Researcher: The target is a VapC family toxin from a type II toxin-antitoxin system of Synechocystis.

Target sequence: MKLLFDTHIILWYLEGNTNLNRNLIPVIKNPQNKLHASMASLWEVSIKVGLGKLLLDRPFCELKENLKENDFKIIDITFSDTLCNESLPLHHRDPFDRILISQAISRSMTLVSQDSKFKQYPVKILEL

Starting nanobody, numbered sequentially along its chain: EVQLVESGGGLVQAGGSLRLSCVASGITIGNNLLAWYRQPPGNERDWVATIGKHIINYADSVKGRFTVSRDNAKNTLYLQMNSLEPEDTATYYCWDSDNNIWGQGTLVTVSS

The two are predicted to dock like this:
Amino acid sequence: MKLLFDTHIILWYLEGNTNLNRNLIPVIKNPQNKLHASMASLWEVSIKVGLGKLLLDRPFCELKENLKENDFKIIDITFSDTLCNESLPLHHRDPFDRILISQAISRSMTLVSQDSKFKQYPVKILEL
Amino acid sequence: EVQLVESGGGLVQAGGSLRLSCVASGITIGNNLLAWYRQPPGNERDWVATIGKHIINYADSVKGRFTVSRDNAKNTLYLQMNSLEPEDTATYYCWDSDNNIWGQGTLVTVSS
Repeated sequence: MKLLFDTHIILWYLEGNTNLNRNLIPVIKNPQNKLHASMASLWEVSIKVGLGKLLLDRPFCELKENLKENDFKIIDITFSDTLCNESLPLHHRDPFDRILISQAISRSMTLVSQDSKFKQYPVKILEL
Repeated sequence: EVQLVESGGGLVQAGGSLRLSCVASGITIGNNLLAWYRQPPGNERDWVATIGKHIINYADSVKGRFTVSRDNAKNTLYLQMNSLEPEDTATYYCWDSDNNIWGQGTLVTVSS
């Protein structure tokens, strides 16, 4: 499966946080799954760290290599993603959530999130 | 009252084709982000296809066999299903995600 992870799931996994649903561990470790993180998620993290609203276990400058070490591919925002976002229904106002949903739709990826708000969109959400 | 009504389901032999329709009333589907889902017997509802203003995407299991389209003059969403397999047996639902409205579903049974 092509999986796109929301920001909280990424951080919880990398830090071993117990808020992560443990049933995600075998999914993430399955080599048949292609793991993706959005540059939009990294941007969101950089903002929150810079504002003092988020504390990371490892410095932010290590996040790219930490993702690579855990087999996550970082994906950029394309113009096709932004076209999808322009027509996306306004169920969410959070721009980071909206671009994640848009990327999952435009690229046919399965979203990995514990947030039920994503169910308002015609995107495949990983069921455990 | 706002509703979506699916039709065109039925019994078909493997390798056959069906065209499903989803007629909207009380709303204009326009460029809304619309989708087809299916629920196989005894299973969860699964994504099939999405059509929006600038996007058309399909689940891997139906890619190349199914085509989603819309006719705004008829306020109707379509799913053309070709080369049907027994695994395509399900209740098919249309969804307008802009308005968060589901149809009631139409049953498709594919026999060998």

Modeller: All structures and binding outcomes here are computed predictions, not measurements.

Researcher: The first mutant is G30R+L33M+H54Y+N100L. The binder's Leu33 rests on target Pro89 and Pro122, and its His54 on target Leu83, while Gly30 and Asn100 make no lasting contact. What happens?

Modeller: It comes out ahead in the prediction and becomes the reference. Met33, in CDR1, keeps both prolines and adds target Leu88. Tyr54, in CDR2, covers target Leu83, Glu86 and Ser87 and hydrogen-bonds to the glutamate. Leu100, in CDR3, reaches target His91 and Gln120, while Arg30 stays free. Broader packing probably helps, though no single change can take the credit.

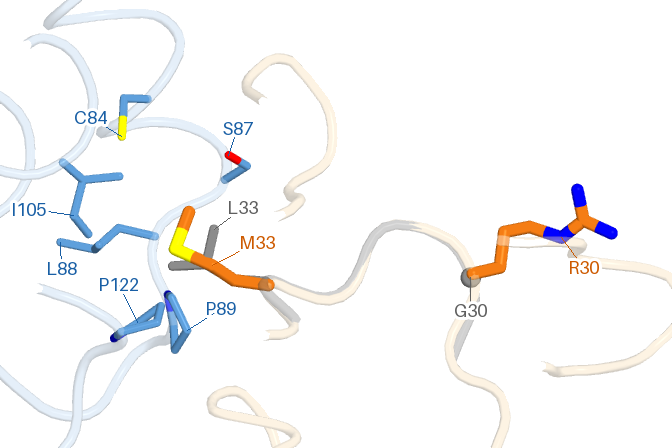
L33M and G30R with target Leu88, Pro89 and Pro122, showing old side chains in gray, new ones in orange and target residues in blue. These views use one predicted model apiece and draw its polar contacts as dashes; a bond that most other predictions lack is treated as absent in the text.

Researcher: What about T50S+Y54F+W95Y+D98E? Besides Tyr54, this alters Thr50, which touches target Pro122 and bonds to its backbone; Trp95, which spans target Gln120, Tyr121 and Pro122; and Asp98, which meets target Pro89.

Modeller: Computed binding goes down sharply, with no reliable placement of the binder. Shrinking two side chains around target Pro122 may loosen that patch, but their effects cannot be separated from the rest.

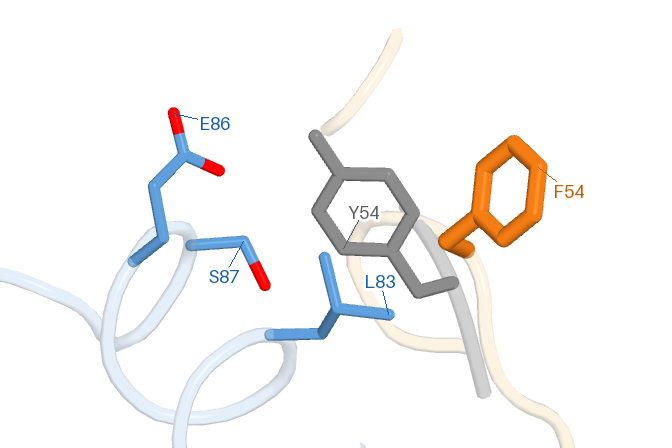
Y54F overlaid on the reference pose, beside target Leu83, Glu86 and Ser87.

Researcher: And S97D alone? Binder Ser97 sits against target Pro122, hydrogen-bonds to the backbone of target Gln120, and bonds through its own backbone to target His91.

Modeller: It scores far below the reference, and the model finds no convincing complex. Aspartate is larger and charged, so it plausibly fits badly in a close space beside the target's backbone, where it would have to shed water.

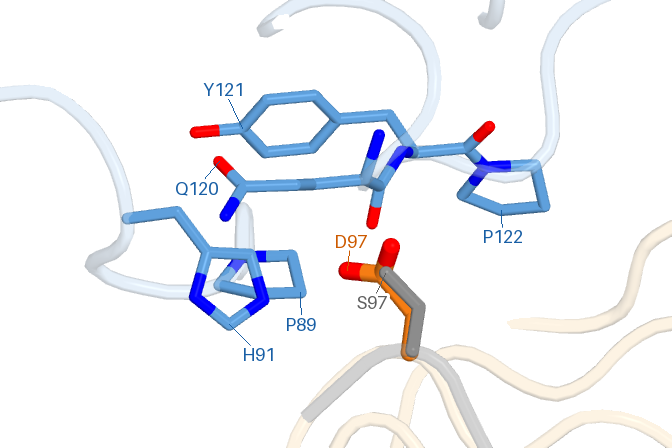
S97D overlaid on the reference pose, among target His91, Gln120 and Pro122.

Researcher: Take Y54W+N57E+W95L+L100Q. Binder Asn57 hydrogen-bonds to target Ser108 and the backbone of Ile105 and Ser106. The other three cover the target around Leu83, Pro122 and His91, respectively.

Modeller: This is expected to be a much weaker binder, and its position is uncertain. Leucine lacks tryptophan's broad face, and glutamate cannot donate hydrogen bonds as asparagine does. Either could contribute.

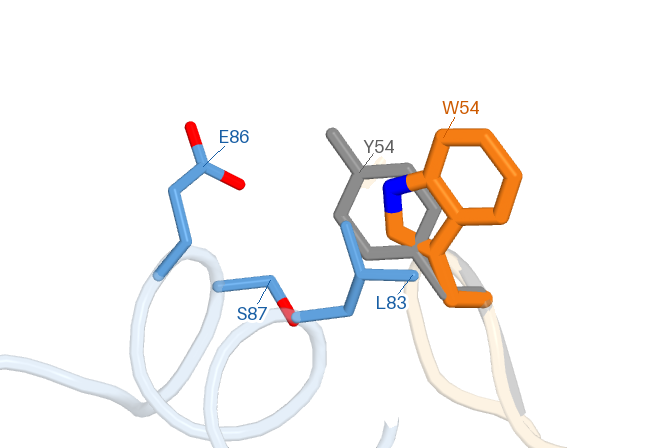
Y54W overlaid on the reference pose, near target Leu83, Glu86 and Ser87.

Researcher: How does Y54L+I55R+S97T+L100Y fare? Binder Ile55 leans on target Ile105 and Ser106. Tyr54 lies on the target helix bearing Leu83, while Ser97 and Leu100 both engage target His91 and Gln120.

Modeller: It falls far behind in the prediction, leaving no trustworthy contacts to read. Arginine brings charge to a partly nonpolar patch, and threonine adds a branch where room may be scarce, but neither is tested alone.

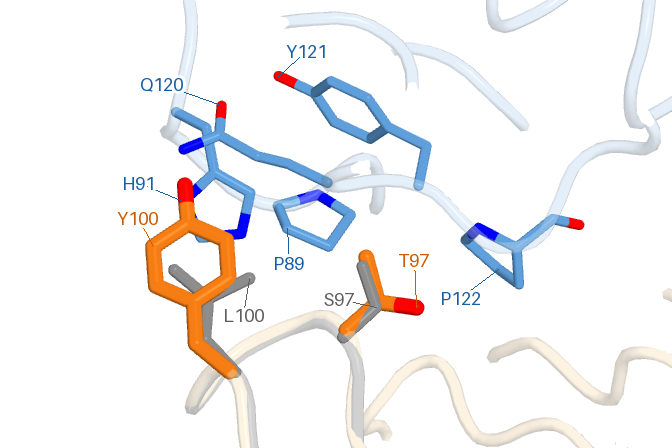
S97T and L100Y overlaid on the reference pose, with target His91, Gln120 and Pro122.

Researcher: What does N57S do? It shortens the binder side chain that bonds to target Ile105, Ser106 and Ser108.

Modeller: Computed binding goes up, and this becomes the reference. Ser57 keeps only the bond to the backbone of target Ile105. However, binder Trp47 now bonds to the backbone of target Pro122, and the backbone of binder Tyr58 to target Ser108, although Tyr54 leaves target Ser87. The smaller residue may let its neighbours settle against the target, so one side chain's own bonds can be a poor guide to its value.

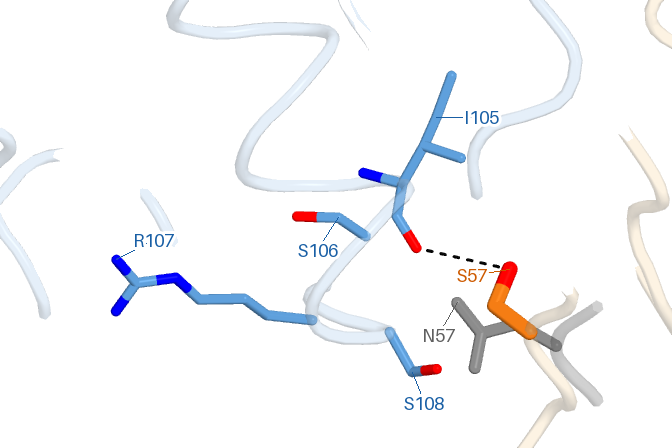
N57S beside target Ile105, Ser106, Arg107 and Ser108.

Researcher: Consider Y54M. The binder's tyrosine now lies against target Leu83 and Glu86.

Modeller: By the model, that mutant is far less likely to bind, and no dependable arrangement emerges. A flexible methionine may be a poor substitute for a flat, rigid ring on this helix surface.

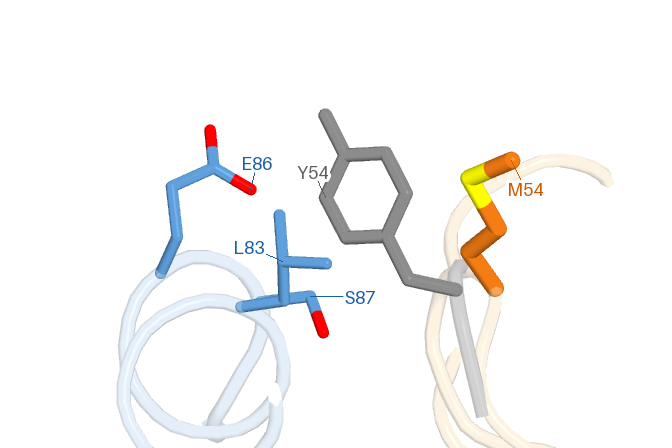
Y54M overlaid on the reference pose, with target Leu83, Glu86 and Ser87.

Researcher: Next is M33L+T50F+K53Y+S97V. Binder Lys53 forms a salt bridge with target Glu86 and touches target Ser87. Met33, Thr50 and Ser97 all converge on target Pro122.

Modeller: It scores far below the reference, without a clear docking position. Tyrosine cannot keep the salt bridge, and phenylalanine and valine could crowd the proline, so there are several possible causes.

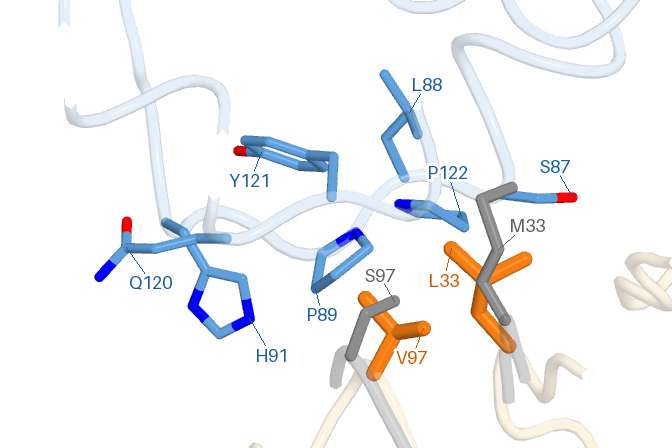
M33L and S97V with target Leu88, Pro89, His91 and Pro122.

Researcher: And Y54V+I55L+S57R+Y58V, all in CDR2? Tyr54 contacts target Leu83 and Glu86, and Ile55 now meets target Cys84 and Ile105. Ser57 and Tyr58 bond to target Ile105 and Ser108, respectively.

Modeller: Computed binding drops steeply, and the model cannot settle on a complex. Losing the ring at binder position 54 echoes Y54M, and a long arginine may undo the close fit that Ser57 seems to allow.

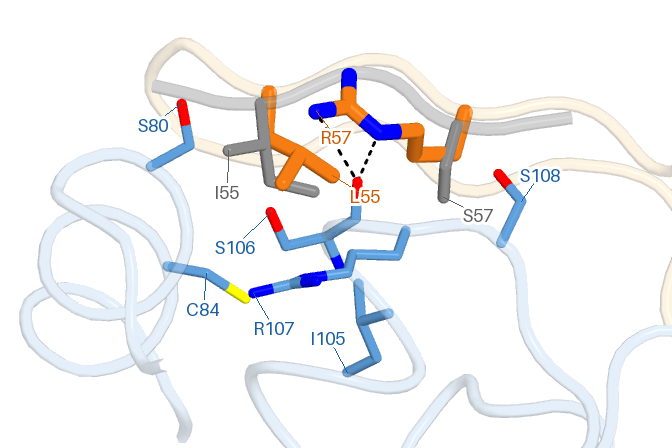
S57R and I55L near target Cys84, Ile105 and Ser108.

Researcher: What of A35M+W95L+S97R+D98Y? Binder Ala35 only grazes target Pro122, Trp95 and Ser97 press against it, and Asp98 touches target Pro89.

Modeller: A much weaker binder is expected, with no credible geometry. I suspect that removing the tryptophan ring while lengthening nearby side chains spoils the hollow that receives target Pro122.

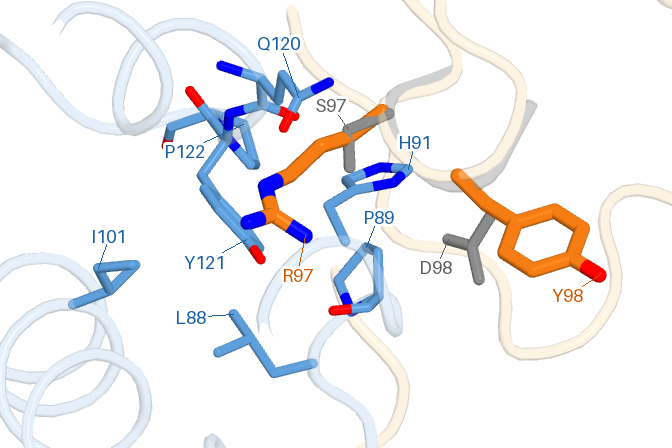
S97R and D98Y overlaid on the reference pose, with target Pro89, His91 and Pro122.

Researcher: K53E reverses the charge of the binder residue that pairs with target Glu86 and rests on target Ser87. What is the result?

Modeller: It comes out far behind in the prediction, and its placement is unresolved. The likely reason is electrostatic: an attractive pair gives way to two neighbouring negative charges. That does not tell us whether a neutral residue would serve.

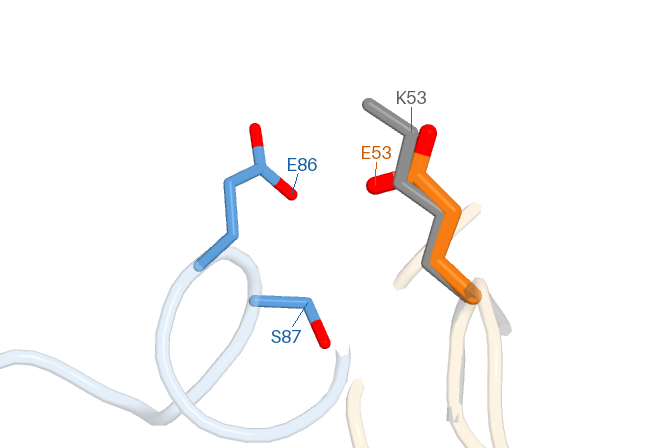
K53E overlaid on the reference pose, beside target Glu86 and Ser87.

Researcher: How about I55F, where the binder's isoleucine contacts target Cys84 and Ile105?

Modeller: It scores below the reference. Phe55 keeps target Cys84 but loses Ile105, and the backbone bond from binder Tyr58 to target Ser108 disappears. The ring may be too bulky here, nudging the neighbouring stretch of CDR2 away.

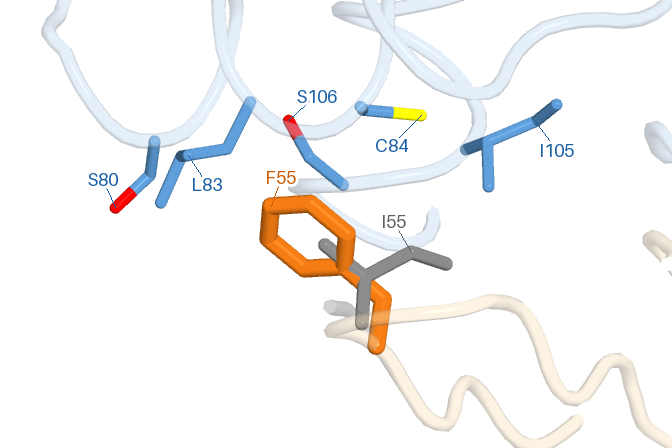
I55F among target Leu83, Cys84, Ile105 and Ser106.

Researcher: Then N32L+G52A+I55V+D98N? Binder Asn32 and Gly52 have no persistent partners, Ile55 meets target Cys84 and Ile105, and Asp98 meets target Pro89.

Modeller: This one is more likely to bind, by the model, and becomes the reference. Leu32 stays free, Ala52 brushes target Ser87, Val55 keeps only target Cys84, and Asn98 stays on target Pro89. Binder Met33 gains target Ser87 and Ile105, and Trp47 now rests against target Pro122, while Lys53 leaves target Ser87. The smaller valine may make room for the methionine, but the four changes are only seen together.

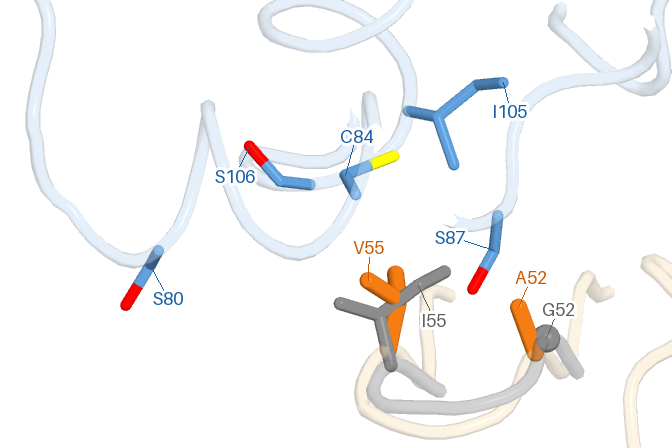
I55V and G52A near target Cys84, Ser87 and Ile105.

Researcher: What follows from A52L+Y54F+S97G+N98T? In that order, the old residues touch target Ser87 lightly, Leu83, both His91 and Pro122, and Pro89.

Modeller: Computed binding goes down a long way, and the contacts become unreliable. Leucine may be too large for the alanine's place, while glycine removes the serine's packing and could make CDR3 floppier.

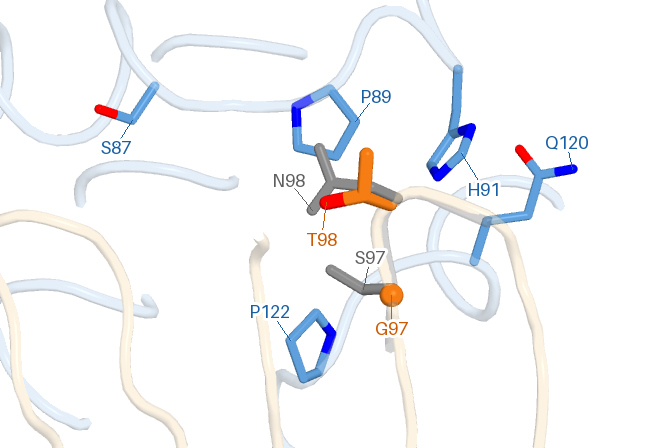
S97G and N98T with target Pro89, His91 and Pro122.

Researcher: And Y54F+V55L+S97L+N98W? Binder Tyr54 and Val55 sit on target Leu83 and Cys84, while Ser97 and Asn98 face target His91, Pro122 and Pro89.

Modeller: The prediction puts it far behind, with no well-defined complex. Crowding in CDR3 is plausible. Y54F has only appeared alongside other changes, so we cannot conclude that the tyrosine's hydroxyl is needed.

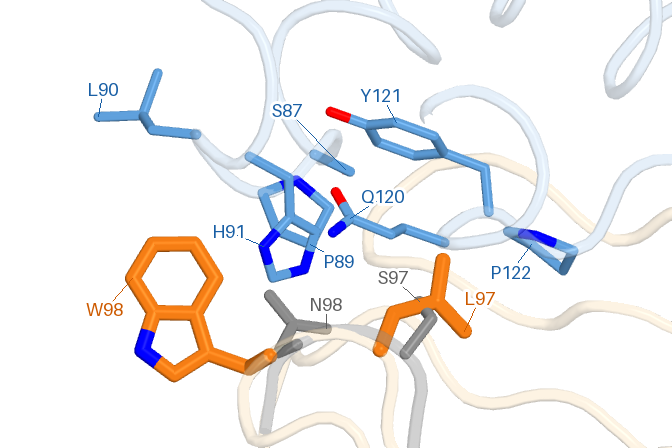
S97L and N98W with target Pro89, His91, Gln120 and Pro122.

Researcher: How does Y54H+S57N+Y58N+W95F compare? Binder Tyr54 touches target Leu83, Ser57 and Tyr58 bond to target Ile105 and Ser108, and Trp95 covers target Gln120 through Pro122.

Modeller: It is expected to be a weaker binder. His54 keeps target Leu83, and Asn57 recovers its earlier hydrogen bonds. But Asn58 merely skims target Ser108, and Phe95 scarcely reaches target Gln120 and Pro122. The recovered bonds apparently fail to offset the thinner packing and the lost backbone bond.

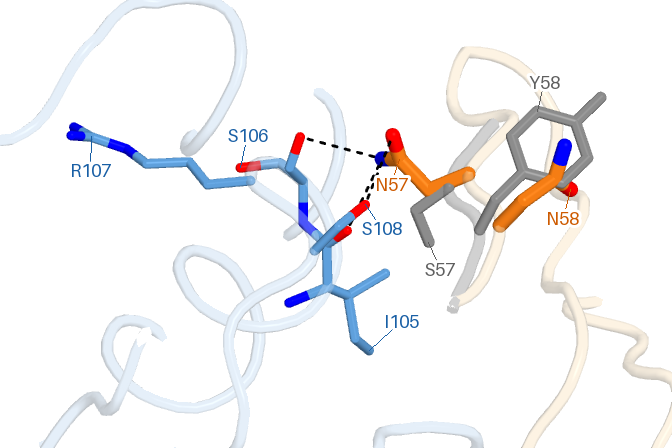
S57N and Y58N beside target Ile105, Ser106 and Ser108.

Researcher: What about M33I+I56T+S57N+L100Q? Binder Met33 spans target Ser87, Leu88, Pro89, Ile105 and Pro122. Ile56 has no regular partner, Ser57 bonds to target Ile105, and Leu100 lies on target His91 and Gln120.

Modeller: It scores far below the reference and cannot be placed with confidence. The shorter, branched isoleucine probably lacks methionine's reach, and S57N reverses a change favored on its own, though the other two may also matter.

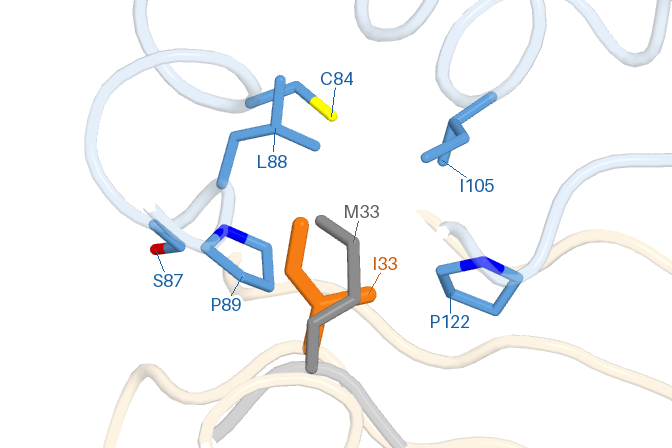
M33I among target Ser87, Leu88, Pro89, Ile105 and Pro122.

Researcher: Which design is best overall?

Modeller: The one carrying G30R+N32L+L33M+G52A+H54Y+I55V+N57S+D98N+N100L. It comes out far ahead of the start in the prediction, with a confidently modelled interface.

Its sequence: EVQLVESGGGLVQAGGSLRLSCVASGITIRNLMLAWYRQPPGNERDWVATIAKYVISYADSVKGRFTVSRDNAKNTLYLQMNSLEPEDTATYYCWDSNNLIWGQGTLVTVSS

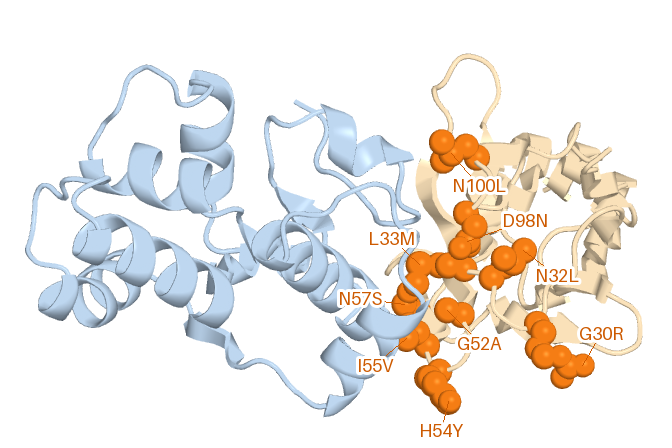
The whole final complex, with the target in pale blue, the binder in pale orange and side chains that differ from the start as orange spheres.

Researcher: So what does this target want from a binder?

Modeller: The predictions favor a close fit around target Pro122, supplied by binder Met33, Trp47, Thr50, Trp95 and Ser97. That suggests a long, flexible nonpolar residue at 33, a broad ring at 95, and small polar residues at 50 and 97. Binder Asn98 and Leu100 extend the patch to target Pro89, His91 and Gln120. Much of this rests on grouped changes, but every mutant that replaces Trp95 or Ser97 falls behind.

In CDR2, single changes give firmer guidance. The model prefers tyrosine to methionine at 54, against target Leu83; a compact aliphatic residue to phenylalanine at 55, against target Cys84; and serine to asparagine at 57, beside the backbone of target Ile105. The backbone of binder Tyr58 bonds to target Ser108, and framework Asp46 adds a salt bridge to target Lys124.

The predictions argue against extra bulk around target Pro122, and against acidic residues at binder positions 97 and 53, even though the Lys53 salt bridge is not a steady feature of the final interface.